The target was a DUF1617 family protein: MKKQLKNSEMVVMVQNLRPLLQLRNKIGYIAARNFRMLSTALTEYEAFKHDLINKYGEPDKDESGNETGTISIKVGSPNFKAFCDELAPFNEMEHEVELMTAKYEDTIGCLSGEEILLLDWMLED

The starting nanobody, numbered sequentially along its chain: QLQLVESGGGLVQAGGSMRLSCAASRNMFDDEIGWHRQAPGKQRELVAKIIGGSLHSADSVKGRFTISRDNTKNTVYLQMNSLKVEDTAVYYCAASPLEGFRYYWGQGTQVTVSS

Modelled complex:
């Protein structure tokens, strides 16, 4: 199934697929295939986004004020606005992605109701 | 949460070779992982990285440095050939989940290239 997807949509789809990559069944297989297709399409967008995190991010600190070895951007800060402004033109860019679908009946005993709702885009009757 | 541990740095003569290793605490298949370096008095700069199967490298190291990944060991390598004195720096392993907003850094390993 071919779909036109925005970068912002594919980020959410990847987030929702990641827990399924542990499954050792047909749903796990389809999830892995779709994860690879989406990750390929997202590669340049995410490379750019990660470069912006390194540009605008600050070292995270623990409760004692020590650096933890991570960098992130504080929500609500001026750097967060600058990051969002630079990223915004790319969020709506679309890619054609070929996705594999599964039957709803294949999810019985495998996915929770919440997971089924989050993954509706890859499920069919 | 992601931990990165670098190894393999040290002293090497110009024209020599060195291989750096970065062990990740989890599988990094399509996620971004790679190497940055920081020379004294300079800002950190990208050396090479892998994301979603794509390879990116700085022009200053193309043809001399090769990044590779062994997913069975959760390890990324930087093979450095034809080393120059200007390659002297602390080399950091760095990574981020594909969909992530947080960048993880290792502690760094010193590479010193002597003339």
């Amino acid at each position: 199934m071919k779909k036109q997807l925005k970068n912002s949509e594919m980020v959410v789809m990847v987030q929702n697929l990641r827990p399924l990559l542990q499954l050792r069944n047909k749903i796990g297989y389809i999830a892995a295939r779709n994860f690879r297709m989406l990750s390929t399409a997202l590669t340049e967008y995410e490379a750019f986004k990660h470069d912006l995190i390194n540009k605008y991010g600050e070292p995270d600190k623990d409760e004692s004020g020590n650096e933890t070895g991570t960098i992130s951007i504080k929500v609500g800060s001026p750097n967060f606005k600058a990051f969002c402004d630079e990223l915004a033109p790319f969020n709506e860019m679309e890619h054609e992605v070929e996705l594999m679908t599964a039957k709803y009946e294949d999810t019985i005993g495998c996915l929770s109701g919440e997971e089924i709702l989050l993954l509706d885009w890859m499920l069919e009757d | 949460q992601l931990q990165l541990v670098e190894s393999g740095g040290g002293l090497v003569q110009a024209g020599g070779s060195m291989r750096l290793s970065c062990a990740a605490s989890r599988n990094m298949f399509d996620d971004e992982i790679g190497w940055h370096r920081q020379a004294p008095g300079k800002q950190r700069e990208l050396v090479a990285k892998i994301i979603g199967g794509s390879l990116h490298s700085a022009d200053s190291v193309k043809g001399r440095f090769t990044i590779s990944r062994d997913n069975t060991k959760n390890t990324v390598y930087l093979q450095m050939n034809s080393l120059k004195v200007e390659d002297t720096a602390v080399y950091y392993c760095a990574a981020s989940p594909l969909e992530g907003f947080r960048y993880y850094w290792g502690q760094g390993t010193q590479v010193t290239v002597s003339s």

All structures and binding outcomes here were predicted by computer rather than measured.

## Trial 1: E32I/R102E

The binder's Glu32, in CDR1, hydrogen-bonded to target His50, while its Arg102, in CDR3, formed a salt bridge with target Asp60. When E32I/R102E was introduced, the predicted complex was far weaker, so the starting design remained the running best. The variant could not be placed reliably. Isoleucine's side chain cannot hydrogen-bond, and glutamate may have repelled Asp60.

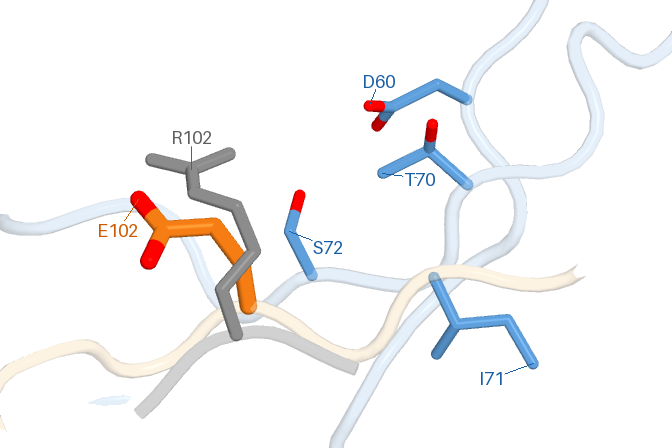
R102E beside target Asp60, Thr70 and Ser72, with the old side chain gray, the new one orange and target residues blue. Each close-up shows one of several predicted models, with close polar atoms joined by dashes; the text counts only contacts that most of the models share.

## Trial 2: D31E/I51V

Binder Asp31 paired with target Arg18, and Ile51, in CDR2, rested on the target's helical Thr43, Glu46 and Ala47. The D31E/I51V pair greatly weakened the modelled interaction and was dropped. No dependable binding geometry emerged. Each edit altered its side chain by just one carbon, suggesting that at least one site required a close fit.

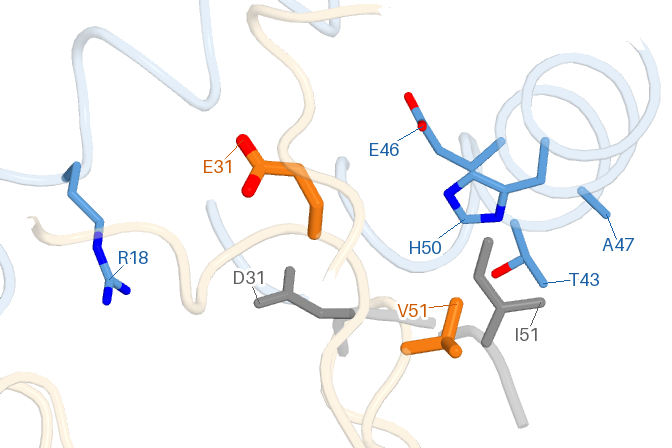
I51V and D31E with target Arg18, Thr43, Glu46 and Ala47.

## Trial 3: E32V/Y103S

Binder Glu32 and Tyr103 both lay against target His50; the tyrosine also touched target Asn54 and bonded backbone to backbone with Ile71. The E32V/Y103S variant was predicted to be less able to bind and was set aside. Its placement was uncertain. Losing Glu32's hydrogen bond was a plausible cause, though the two edits could not be separated.

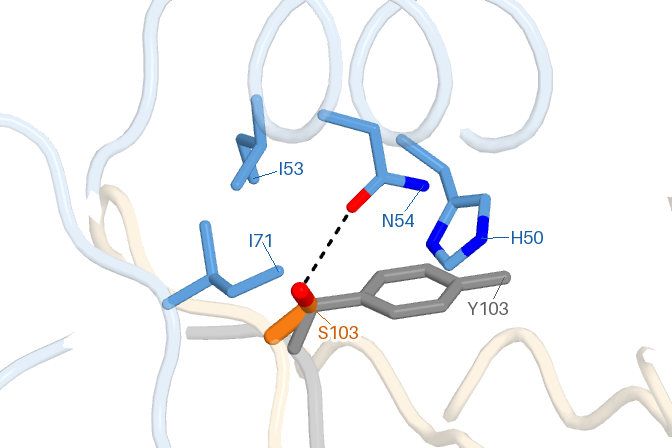
Y103S near target His50, Asn54 and Ile71.

## Trial 4: D30Q/G100V

Binder Asp30 formed a salt bridge with target Arg36 and a hydrogen bond with Ser39, while the backbone of binder Gly100 bonded to target Lys49. With D30Q/G100V, the computed complex was much weaker, and the starting design stood. No trustworthy structure resulted. Glutamine's lack of charge may have mattered, or branched valine may have distorted a loop shape that glycine allowed.

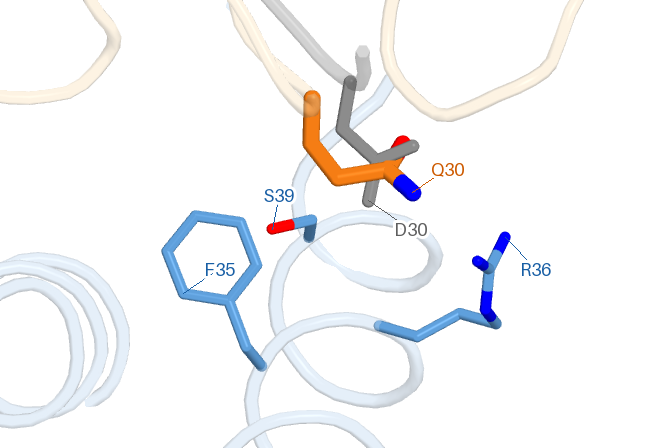
D30Q with target Phe35, Arg36 and Ser39.

## Trial 5: I51H/S96N

Binder Ile51 sat on the target helix around Ala47, and binder Ser96 hydrogen-bonded to target His50. I51H/S96N sharply weakened the predicted interaction and was not kept. Its contacts could not be established, but a polar ring may have fitted the helix poorly, or asparagine may have crowded His50.

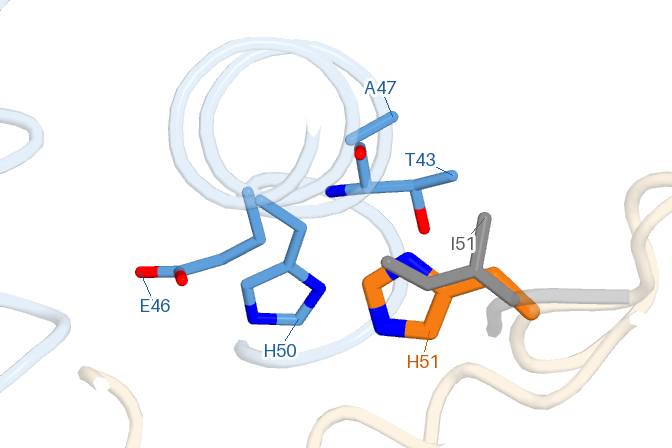
I51H, laid onto the earlier design's pose, with target Thr43, Glu46, Ala47 and His50.

## Trial 6: D31E/S96Q

These edits lengthened the binder's Asp31 and Ser96, the partners of target Arg18 and His50 respectively. The D31E/S96Q variant was expected to bind far less well and was discarded. It had no reliable bound arrangement. The longer side chains, although still polar, may have overshot their partners.

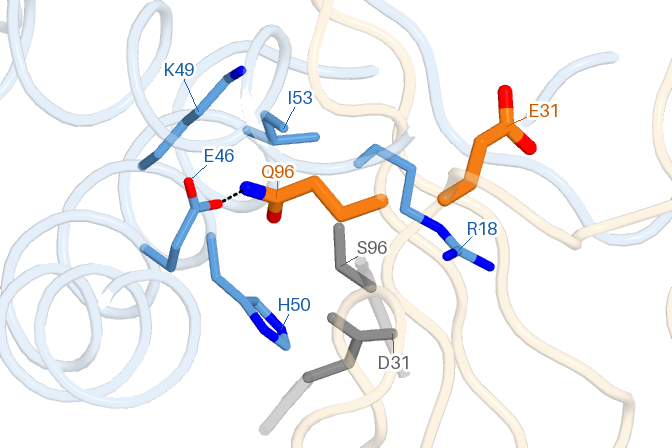
S96Q and D31E among target Arg18, Glu46, Lys49 and His50.

## Trial 7: H56N/S96Y/E99L/Y103W

Binder His56 had no steady contact, while Ser96 and Tyr103 touched target His50. Binder Glu99 lay on target Val14 and Gln15 and paired with Arg18. When H56N/S96Y/E99L/Y103W was introduced, the modelled complex was far weaker, leaving the running best unchanged. The binding mode was unresolved; added bulk near His50 was one possible cause.

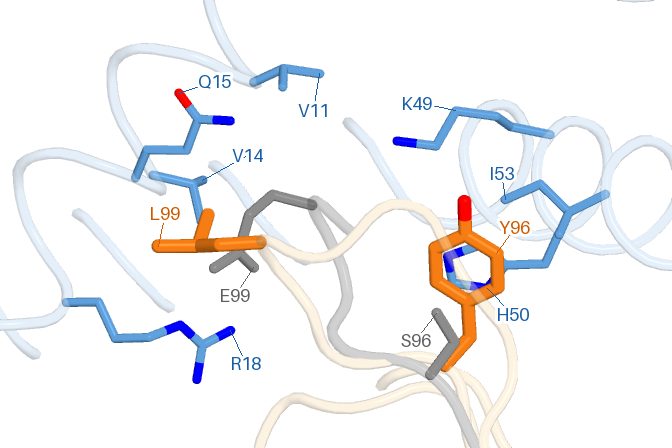
E99L and S96Y, overlaid on the earlier design's pose, with target Val14, Gln15, Arg18 and His50.

## Trial 8: E32D/E99K

Binder Glu32 reached target His50, and binder Glu99 made its salt bridge with target Arg18. E32D/E99K greatly weakened the computed interaction and was dropped. Without a dependable structure, the reasons were conjectural: aspartate may have fallen short of His50, and lysine may have repelled Arg18.

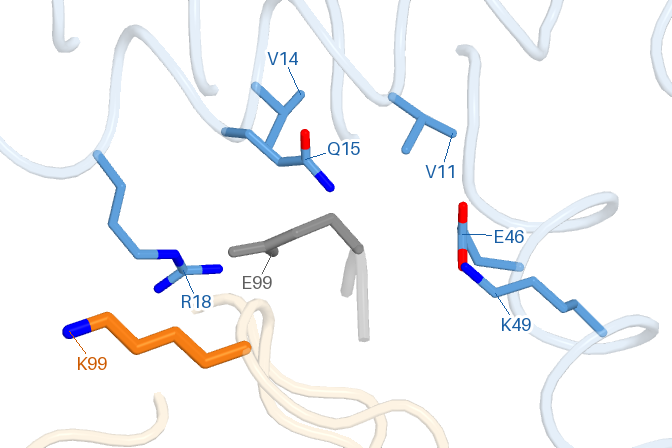
E99K, superimposed on the earlier design's pose, near target Val14, Gln15, Arg18 and Glu46.

## Trial 9: H56Y/P97E/L98F/E99G

On the binder, His56 lacked a steady partner, Pro97's backbone bonded to target His50, Leu98 touched target Ser39 and Glu46, and Glu99 paired with target Arg18. The H56Y/P97E/L98F/E99G variant was predicted to bind far better and became the running best.

Phe98 covered target Ser39, Leu42 and Glu46, and its backbone bonded to Arg18. Gly99's backbone bonded to target Gln15 and Glu46. Glu97 preserved the His50 bond, and Tyr56 only grazed target Thr43. Elsewhere, binder Trp105 gained a hydrogen bond to target Asn54, while binder Asp30 lost its bond to Ser39. An aromatic ring followed by glycine probably let CDR3 settle closer, outweighing the lost salt bridge, although no edit was tested alone.

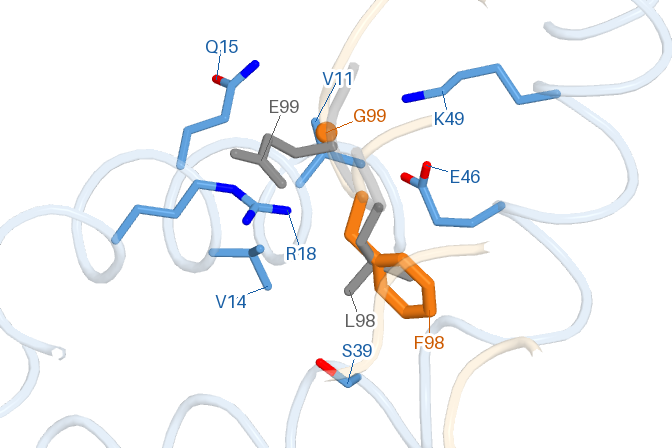
L98F and E99G with target Gln15, Arg18, Ser39 and Glu46.

## Trial 10: I51L/S96Q/R102M/Y104N

In the new running best, Ile51 lay on target Thr43, Glu46 and Ala47, Ser96 bonded to target His50, and Arg102 and Tyr104 touched target Thr70. With I51L/S96Q/R102M/Y104N, the predicted complex was much weaker, and the edits were discarded. No credible placement emerged. Altered branching at 51, crowding at 96 or the missing ring at 104 could each have contributed.

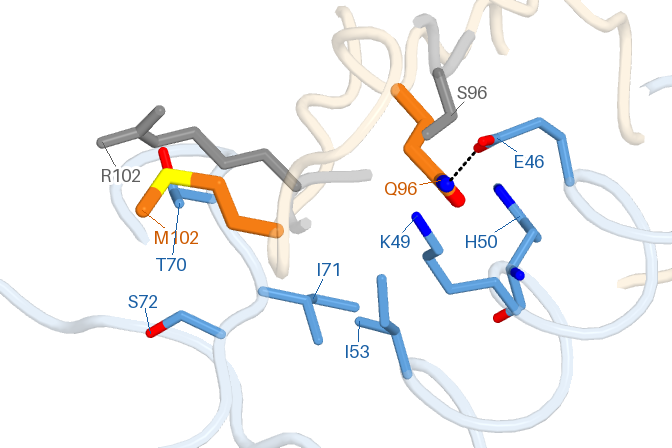
R102M and S96Q near target His50, Thr70 and Ser72.

## Trial 11: D31Y/G100S/R102D/Y103W

Binder Asp31 and Gly100 bonded to target Arg18 and Lys49 respectively; Arg102 touched target Thr70, and Tyr103 met target His50, Asn54 and Ile71. D31Y/G100S/R102D/Y103W severely weakened the modelled interaction and was not carried forward. Its contacts were uncertain, but giving up the Arg18 salt bridge and placing an acid near target Asp60 were plausible costs.

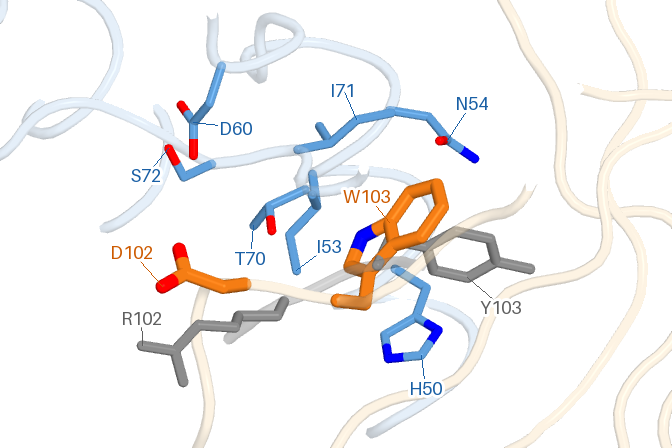
Y103W and R102D with target His50, Asn54, Asp60 and Thr70.

## Trial 12: R102K/Y103H

Binder Arg102 rested on target Thr70, and the ring of binder Tyr103 on target His50 and Asn54. The R102K/Y103H variant was expected to bind better and became the running best.

His103 hydrogen-bonded to Asn54 and kept the backbone bond to target Ile71, which Lys102 only brushed. Binder His36 also bonded to Asn54, and binder Lys49 gained a salt bridge with target Asp51 and a bond to Ala47's backbone. Binder Phe29 and Asp30 lost contact with target Phe35. The gain may have reflected a small shift toward polar contacts along the helix.

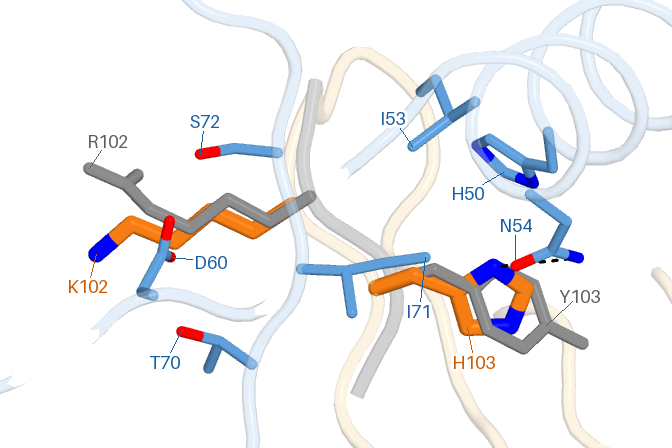
Y103H and R102K beside target His50, Asn54, Thr70 and Ile71.

## Trial 13: S54R/H103S

Binder Ser54, in CDR2, scarcely reached target Thr43, while binder His103 lay against target Asn54 and bonded to it. When S54R/H103S was introduced, the computed complex was tighter, making this the running best.

Arg54 lay along target Thr43 and Glu44, forming a salt bridge with the latter. Ser103 retained the bonds to target Asn54 and Ile71, though binder His36 lost its Asn54 bond and binder Glu32 neared the like-charged target Asp51. The added charge pair was the likelier benefit, and a ring at 103 appeared dispensable.

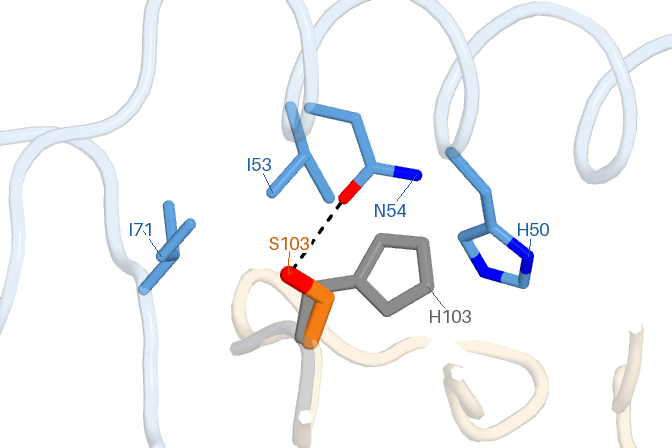
H103S with target His50, Ile53, Asn54 and Ile71.

## Trial 14: F98I/G99F

Binder Phe98 spanned target Ser39, Leu42, Thr43 and Glu46, and Gly99's backbone bonded to target Gln15 and Glu46. F98I/G99F greatly weakened the predicted interaction and was dropped.

Ile98 touched only Glu46, while Phe99 took over Ser39 and Leu42 and reached target Val14. The backbone bonds to target Gln15 and Arg18 disappeared, as did binder Asp31's salt bridge. Moving the ring along by one residue apparently preserved much of the packing at the expense of the surrounding polar bonds.

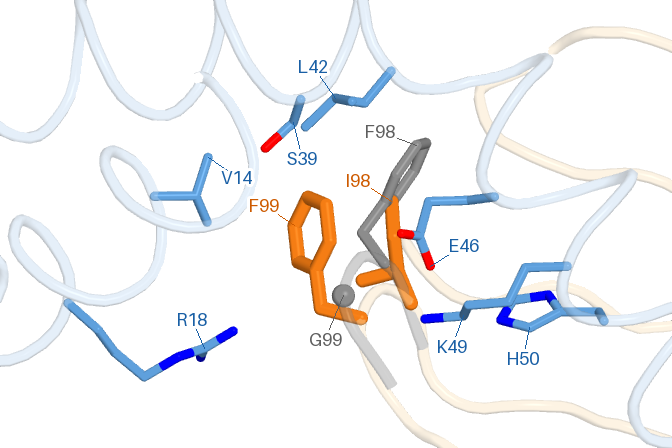
G99F and F98I among target Val14, Arg18, Ser39, Leu42 and Glu46.

## Trial 15: D31L/G100S/K102E/S103I

Binder Asp31, Gly100 and Ser103 bonded to target Arg18, Lys49 and Asn54 respectively, while Lys102 skimmed target Ile53, Ile71 and Ser72. The D31L/G100S/K102E/S103I variant was predicted to bind far less well, so the running best stood.

Leu31 made no steady contact, Ser100 kept the backbone bond, Glu102 sat near target Asp60, and Ile103 traded the Asn54 bond for packing. Binder Asp30 picked up Arg18, but binder Lys49 lost target Asp51. Charge repulsion and lost polar bonds probably outweighed the new contacts.

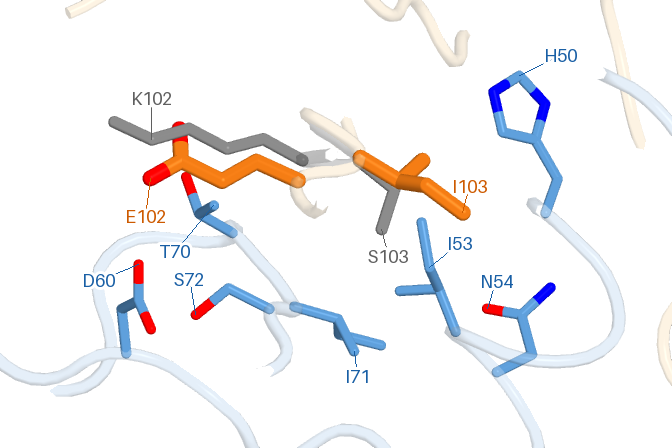
S103I and K102E near target His50, Ile53, Asn54 and Asp60.

## Trial 16: K49H/E97Y/G99Q/S103W

On the binder, Lys49 paired with target Asp51, Glu97 lay against target Arg18, Gly99 bonded to target Gln15 and Glu46, and Ser103 bonded to target Asn54. With K49H/E97Y/G99Q/S103W, the modelled complex was far weaker, and the edits were not kept.

Gln99 reached target Val11, Val14 and Arg18, and Trp103 covered target His50, Ile53 and Asn54. However, His49 had no steady partner, Tyr97 kept only its backbone bond, and binder Asp31 and Phe98 lost their bonds to Arg18. The extra contacts apparently could not replace the lost salt bridges.

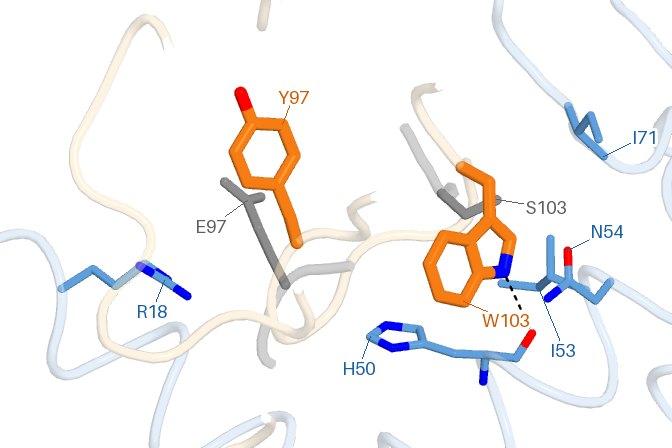
S103W and E97Y with target Arg18, His50, Ile53 and Asn54.

## The final design

The overall best came from trial 13. It carried S54R/H56Y/P97E/L98F/E99G/R102K/Y103S and was predicted to bind far better than the start, with a confidently modelled interface.

Its sequence: QLQLVESGGGLVQAGGSMRLSCAASRNMFDDEIGWHRQAPGKQRELVAKIIGGRLYSADSVKGRFTISRDNTKNTVYLQMNSLKVEDTAVYYCAASEFGGFKSYWGQGTQVTVSS

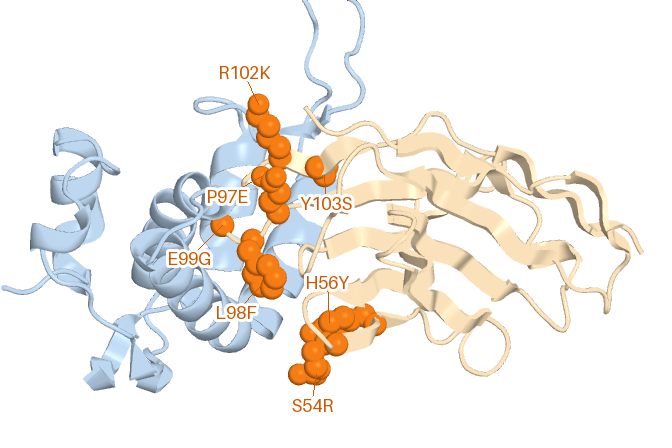
The whole final complex, with the target pale blue, the binder pale orange and side chains that differ from the start as orange spheres.

## What this target wants

Because edits always came in groups, preferences at single positions remained inferences. In the binder's CDR3, the predictions favored an aromatic residue at 98 against the target helix from Ser39 to Glu46, followed by glycines at 99 and 100 bonding through their backbones. Position 96 was best left a small serine beside target His50, and 103 suited a modest polar side chain, serine or histidine, able to bond to target Asn54. Binder Phe101, on target Val11, Lys49 and Phe83, and binder Trp105, on target Asn54 and Ile71, supplied packing but were never varied.

Outside CDR3, the predictions favored complementary charges: binder Asp31 with target Arg18, binder Lys49 with target Asp51, and binder Arg54 with target Glu44. They also favored keeping binder Glu32 on target His50 and the hydrophobic binder Ile51 on the helix.

The predictions disfavored designs with an acid at binder position 102, larger residues at 96 or 100, tryptophan at 103, or the ring moved from 98 to 99. Even conservative edits at 31, 32 and 51 appeared only in designs expected to bind far more weakly.